User: The target is a MerR-family transcriptional regulator from Trinickia: MSEALTIGRMAAVLGVSAHTLRYYEQAGLLLPVSRTSAGHRLYARADVEWLRFVMRLKATGMPISRMQAFAALRARGDETAQERLQLLVEHREAVLERLAQLRENLAAIDDKVSHYEALAHDMTKKQSDQRQRDKEQRWNTSAPKQAMGATRGDGTS

The starting design is a 74-residue minibinder: MSEFLKNLTPKQKEVLDEVIKVMLEFADDPGIDLQDLFKALMANTEEDEKEAYDILFANFDDVYAEFKKRKKEQ

Predicted starting complex, target first:
């Protein structure tokens, strides 16, 4: 079978403090765990995978009250599968809305990146073109400037 | 820092730091009452931390002020 984990090992695996794990247990997000004869908490590998999932719900913005409702339903077993599905579907909808908004914001940022890339390129080109015109003017001091002038292209097809 | 918090024993200060760490981790959830979170930690504490939790909870206003200060410093 799977090996049991101490609270310290569980905390390390999940990247949280032992105090955080004790809070999860007291809040009903992790069922009361087995204990040694000395009273030390022992966690099953299933508890690790469950709490990883709870932490994903938290990270994606599920309120504590909904996480507690989900955990309470889970504790009742397979008979609540449909209710648990409904909670996750609702949460997925909320996450998808936030993703869509973030994607729109990113698109606006990308547009600005493109704008400033073009502006920076044009400024570099203006500097390079001016240096080239300056070199040509030194070499060809007798030539009128209008003979060497750049026109702003009004492209007629 | 409050006068109460300045006079904590090393064990009490250790517990204070850990409690505030948990409070900071959950601070952004509007459904969490941080006093209730503290009570939850008290209920599930180890024997060697129990006295520290009792004294800190009796002075929760000081603990909360320190939490607010540390939250601002992040």
């Amino acid at each position: 079978m799977s090996e049991a984990l101490t609270i310290g090992r569980m905390a390390a695996v999940l990247g949280v403090s032992a105090h955080t794990l004790r809070y999860y247990e007291q809040a009903g997000l992790l069922l009361p765990v087995s204990r040694t004869s000395a009273g030390h908490r022992l966690y099953a590998r299933a508890d690790v995978e469950w709490l990883r999932f709870v932490m994903r719900l938290k990270a994606t913005g599920m309120p504590i009250s909904r996480m507690q409702a989900f955990a309470a339903l889970r504790a009742r077993g397979d008979e609540t599968a449909q209710e648990r599905l409904q909670l996750l579907v609702e949460h997925r909808e909320a996450v998808l809305e936030r993703l869509a908004q973030l994607r729109e914001n990113l698109a606006a940022i990308d547009d600005k990146v493109s704008h400033y890339e073009a502006l920076a390129h044009d400024m570099t080109k203006k500097q390079s073109d001016q240096r080239q015109r300056d070199k040509e003017q030194r070499w060809n001091t007798s030539a009128p400037k209008q003979a060497m002038g750049a026109t702003r292209g009004d492209g007629t097809s | 820092m409050s006068e109460f918090l300045k006079n904590l024993t090393p064990k009490q200060k250790e517990v204070l730091d850990e409690v505030i760490k948990v409070m900071l981790e959950f601070a952004d959830d509007p459904g969490i009452d941080l006093q209730d979170l503290f009570k939850a930690l008290m209920a599930n504490t180890e024997e060697d931390e129990k006295e520290a939790y009792d004294i800190l909870f009796a002075n929760f206003d000081d603990v909360y002020a320190e939490f607010k200060k540390r939250k601002k410093e992040q």

How does it sit on the target?

Reply: Binder helix 2 lies against target H19, T20, Y23, Y24 and K58, and the following loop reaches target P63 and I64. Helix 3 covers target Y23, while the next loop and helix 4 make polar contacts around target R22 and R41. All structures and outcomes here are computed, not measured.

User: Would the L41→K variant bind better or worse than this starting reference?

Reply: Far worse, by prediction. Binder L41, in helix 3, rests against target Y23, whereas the lysine variant cannot be placed reliably. Burying a charge beside that ring is probably costly.

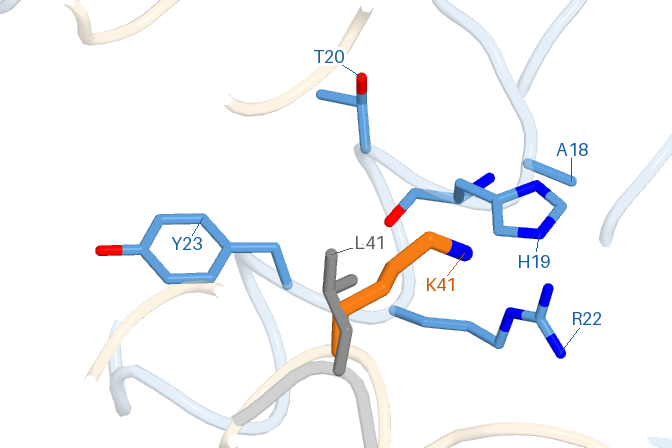
L41→K laid onto the earlier pose, with the old side chain gray, the new one orange and target residues, including Y23, blue. Throughout, dashed lines are the polar contacts of just the one model drawn; some don't hold up in repeat predictions, and the text doesn't count them.

User: Does E49→F improve recognition of the target?

Reply: No, predicted recognition worsens. Binder E49, in helix 4, hydrogen-bonds to target H19 and forms a salt bridge with target R22. Phenylalanine can do neither, which may be why no convincing pose emerges.

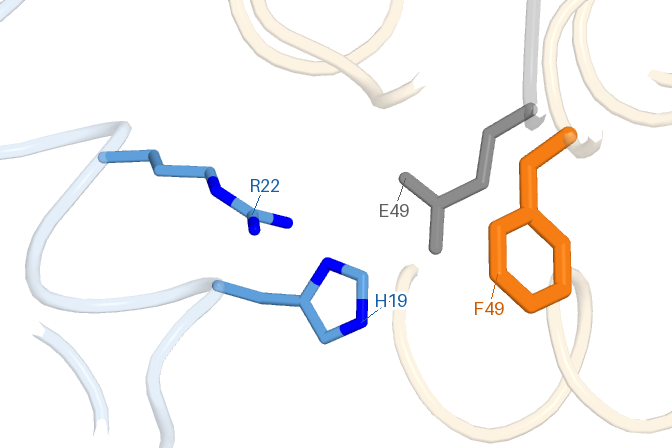
E49→F beside target H19 and R22.

User: With F26→W, would the complex be more or less stable?

Reply: More stable in the model, so this becomes the reference. Binder F26, in helix 2, touches target Y23, Y24 and K58. Tryptophan keeps those and adds target L29, I64 and M67, suggesting that its larger ring fills a hydrophobic pocket more completely.

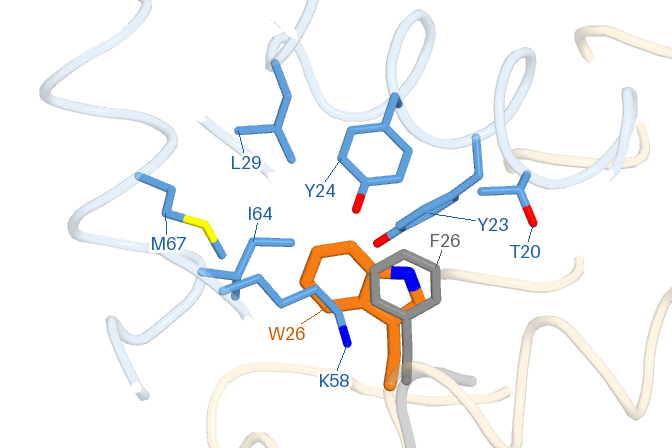
F26→W among target Y23, Y24, L29, K58, I64 and M67.

User: Would A40→L bind better or worse than the new reference?

Reply: It is predicted to bind worse. Binder A40, in helix 3, sits against target Y23 and Q26, but leucine touches only Q26. It may be too bulky to nestle beside the tyrosine.

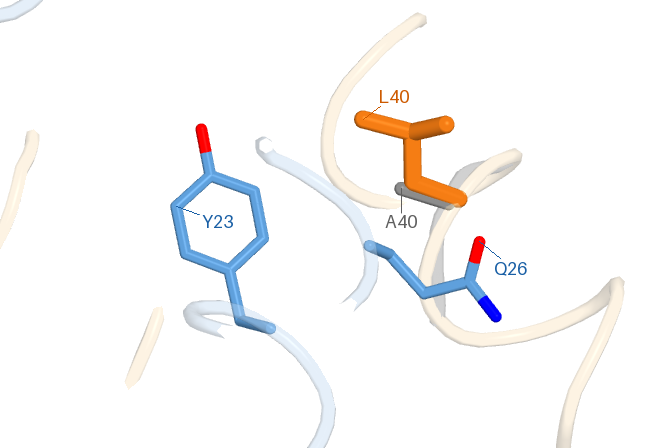
A40→L beside target Y23 and Q26.

User: Does L37→M confer improved recognition?

Reply: No, modelled recognition worsens. Both side chains reach target Y23 from helix 3, so the contacts leave the drop unexplained. Methionine's flexibility is one possible cost.

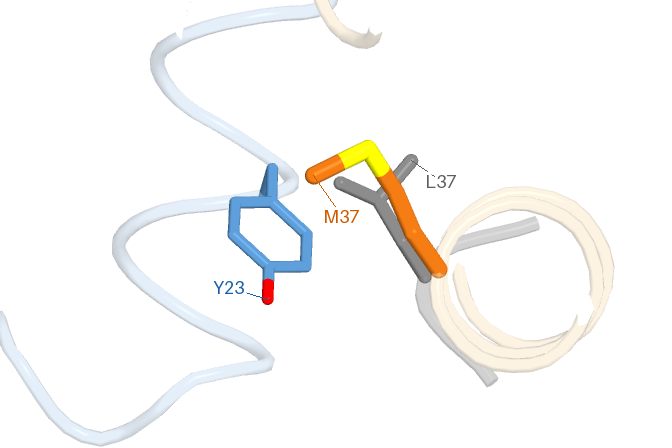
L37→M beside target Y23.

User: If N44→D went in, would the complex be more or less stable?

Reply: It is predicted to be more stable, and D44 joins W26 in the reference. Binder N44, in a loop, hydrogen-bonds to target R41 and the backbone of target R22. Aspartate forms salt bridges with target R35 and R41, and its own backbone bonds to target R22. These attractions apparently outweigh the like charge of nearby target E25. Binder I32 also gains contact with target Y23, and the backbone of binder L41 bonds to target R22.

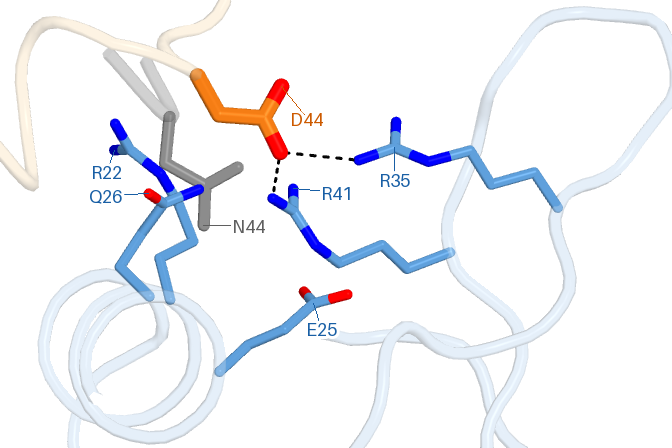
N44→D among target R22, E25, R35 and R41.

User: Would the I32→V variant bind better or worse?

Reply: Better, the model predicts, so V32 is carried forward too. Binder I32, in the loop after helix 2, touches target Y23 and I64, while valine keeps only I64. Losing a contact does not explain a gain, though the shorter side chain may fit the loop more easily.

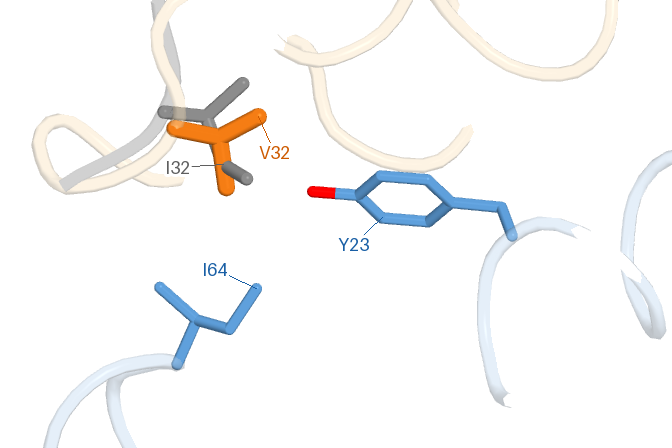
I32→V beside target Y23 and I64.

User: Does V32→M improve recognition?

Reply: No, it is expected to worsen. Methionine keeps valine's contact with target I64 and extends to target Y23, while binder A40 loses target Q26. Both longer residues tried here reach the tyrosine yet fare worse than valine, so compactness seems to matter more than reach.

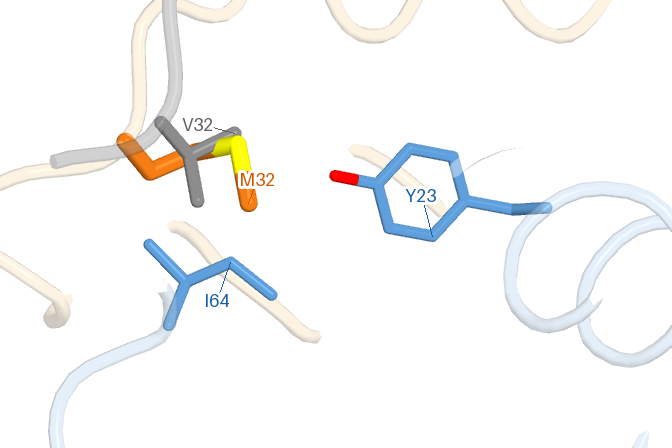
V32→M beside target Y23 and I64.

User: Would E25→D in the binder make the complex more or less stable?

Reply: About equally stable by prediction, so the reference keeps E25. This helix 2 glutamate touches and hydrogen-bonds to target T20. Aspartate gives that up for a salt bridge with target K58, retaining its backbone's bond to that lysine. The loss and gain may roughly cancel.

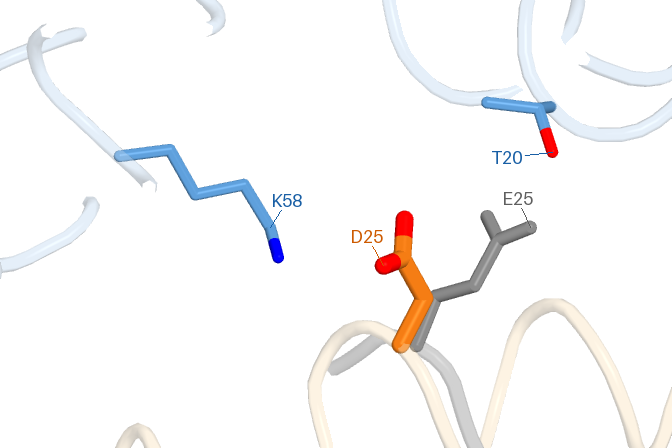
E25→D beside target T20 and K58.

User: Would L41→F bind better or worse than the reference?

Reply: Predicted binding is far worse. Phenylalanine keeps leucine's contact with target Y23 and also presses against target H19 and R22, but the backbone hydrogen bond to R22 disappears. The ring probably crowds this spot, so touching more residues need not mean fitting better.

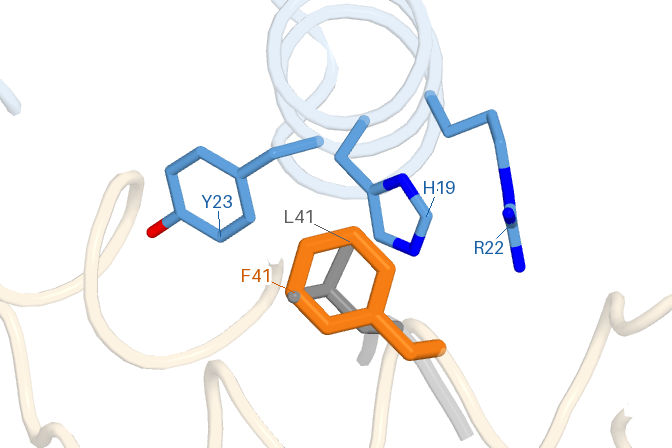
L41→F beside target H19, R22 and Y23.

User: Does V22→A give better recognition?

Reply: No, computed recognition worsens sharply. Binder V22, in helix 2, lies against target H19 and Y23, whereas alanine makes no lasting contact. Binder L41 and D44 also lose their backbone bonds to target R22, although binder E46 gains a salt bridge to it. Valine's bulk may help seat the neighboring interface.

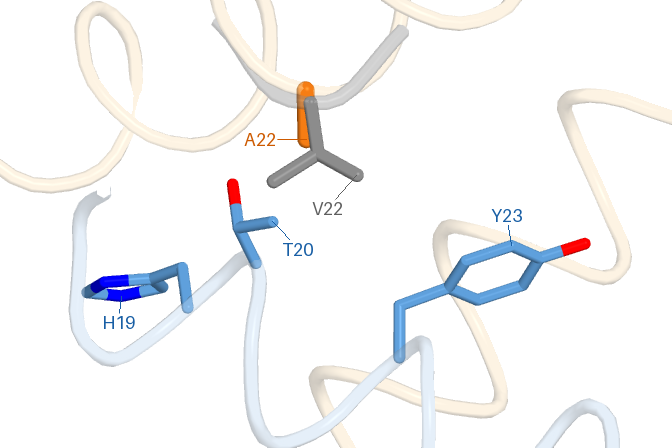
V22→A beside target H19, T20 and Y23.

User: With D44→N, is the complex more or less stable?

Reply: Less stable in the model. Asparagine hydrogen-bonds to target R41 and the target R22 backbone, and touches target Q26. The salt bridges vanish, however, as does binder L41's backbone bond to target R22. This round supports the idea that negative charge helps here.

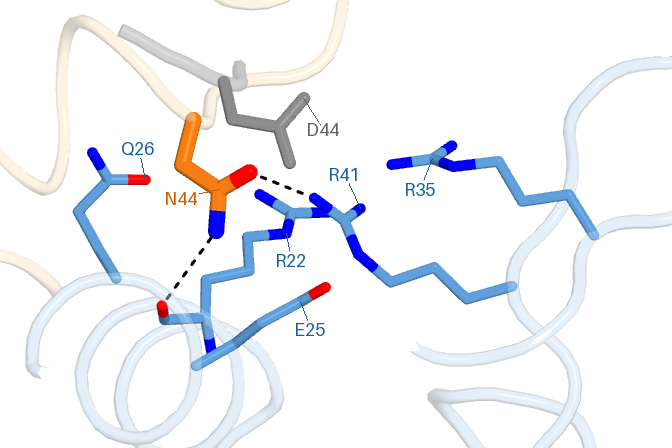
D44→N among target R22, Q26, R35 and R41.

User: Would D44→H bind better or worse?

Reply: Far worse, according to the prediction. Histidine leans on and hydrogen-bonds to target Q26, abandoning target R22, R35 and R41, and binder L41 again loses its backbone bond. Asparagine still holds on to some of those arginines, which may explain its smaller penalty.

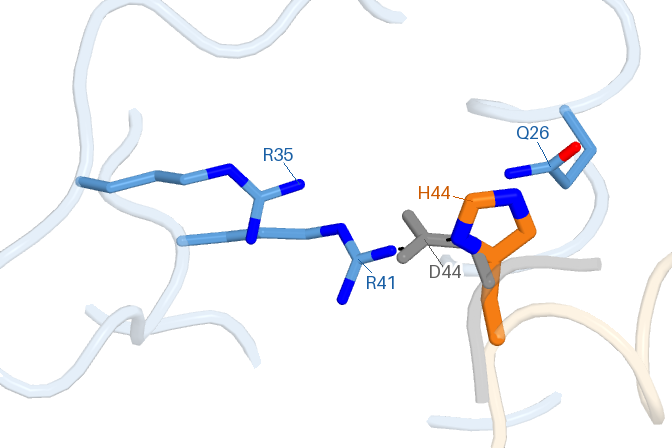
D44→H beside target Q26, R35 and R41.

User: Does W26→Y confer improved recognition?

Reply: No, predicted recognition is far worse. Tryptophan spans the target pocket from Y23 and Y24 to I64 and M67, while the tyrosine variant has no dependable pose. A smaller ring bearing a polar hydroxyl plausibly suits this largely hydrophobic site poorly.

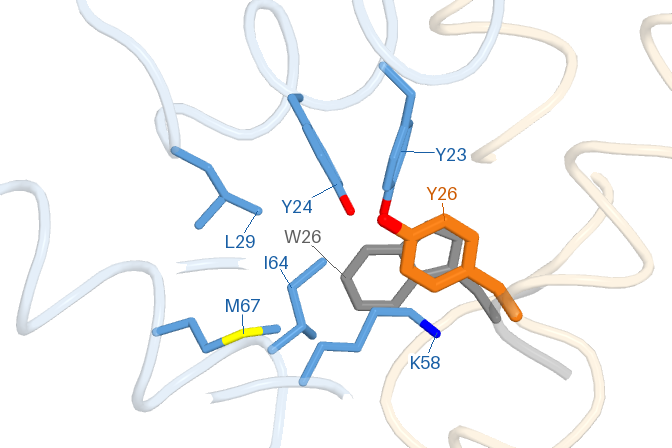
W26→Y among target Y23, Y24, L29, K58, I64 and M67.

User: If A40→V went in, would the complex be more or less stable?

Reply: It is expected to be less stable. Valine touches target Y23 and Q26 as alanine does, and binder Y53 even gains a hydrogen bond to target R22, so the contacts do not account for the result. Since leucine also loses here, space may be tight.

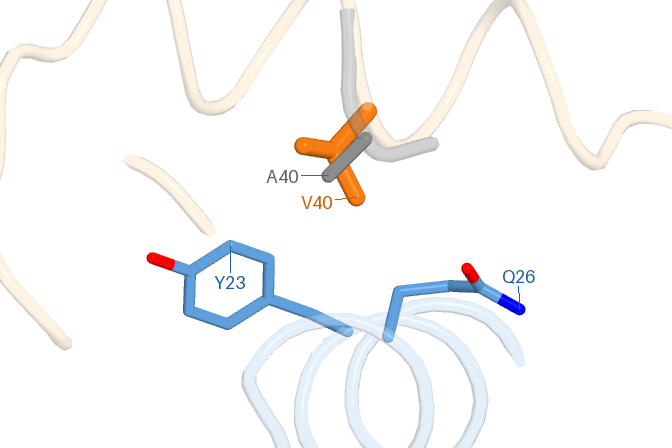
A40→V beside target Y23 and Q26.

User: Would W26→F bind better or worse than the reference?

Reply: Modelled binding is worse. Phenylalanine retains target Y23, Y24 and K58 but no longer reaches target L29, I64 or M67. The drop is milder than with tyrosine, consistent with one cost for a smaller ring and another for the hydroxyl.

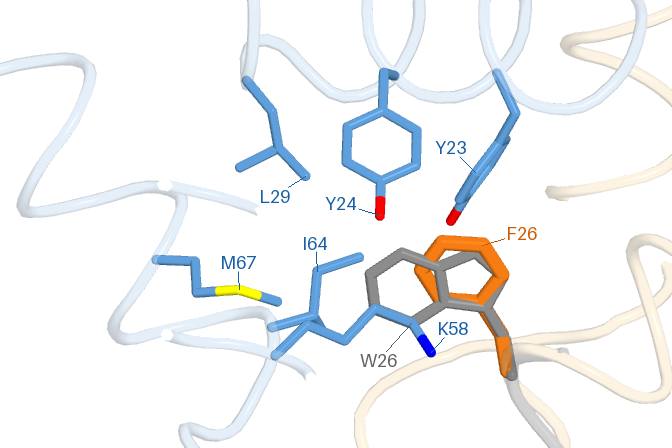
W26→F among target Y23, Y24, L29, K58, I64 and M67.

User: Which design is best overall?

Reply: The one carrying the mutations F26→W, I32→V and N44→D. It is predicted to bind far better than the start, with a confidently modelled interface.

Its sequence is: MSEFLKNLTPKQKEVLDEVIKVMLEWADDPGVDLQDLFKALMADTEEDEKEAYDILFANFDDVYAEFKKRKKEQ

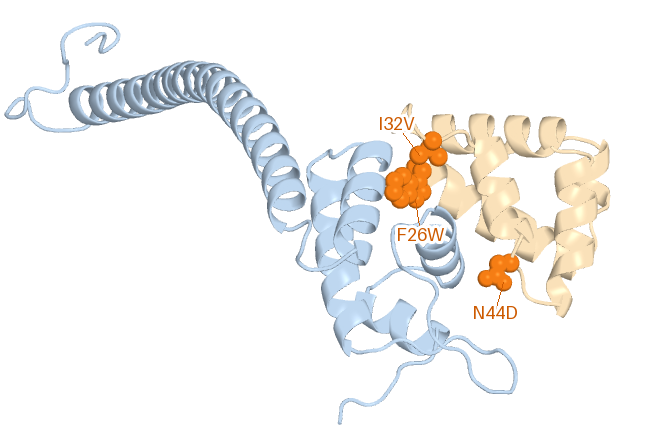
The final complex, with the target pale blue, the binder pale orange and the side chains that differ from the start as orange spheres.

User: What does this target want from a binder?

Reply: The predictions favor a closely fitted hydrophobic patch around target Y23. At binder position 26, they prefer tryptophan, which reaches target L29, I64 and M67. Around it they favor modest aliphatic side chains: binder V22, L37 and L41 against target Y23, a small A40 beside target Y23 and Q26, and a compact V32 on target I64.

At the polar edge, they favor acidic residues facing arginines, with binder D44 paired to target R35 and R41, and binder E49 to target R22. Binder position 25 accepts either glutamate or aspartate.

On the binder, the predictions argue against lysine or phenylalanine at 41, smaller rings at 26, shrinking 22, enlarging 32 or 40, methionine at 37, and removing the negative charge at 44 or 49.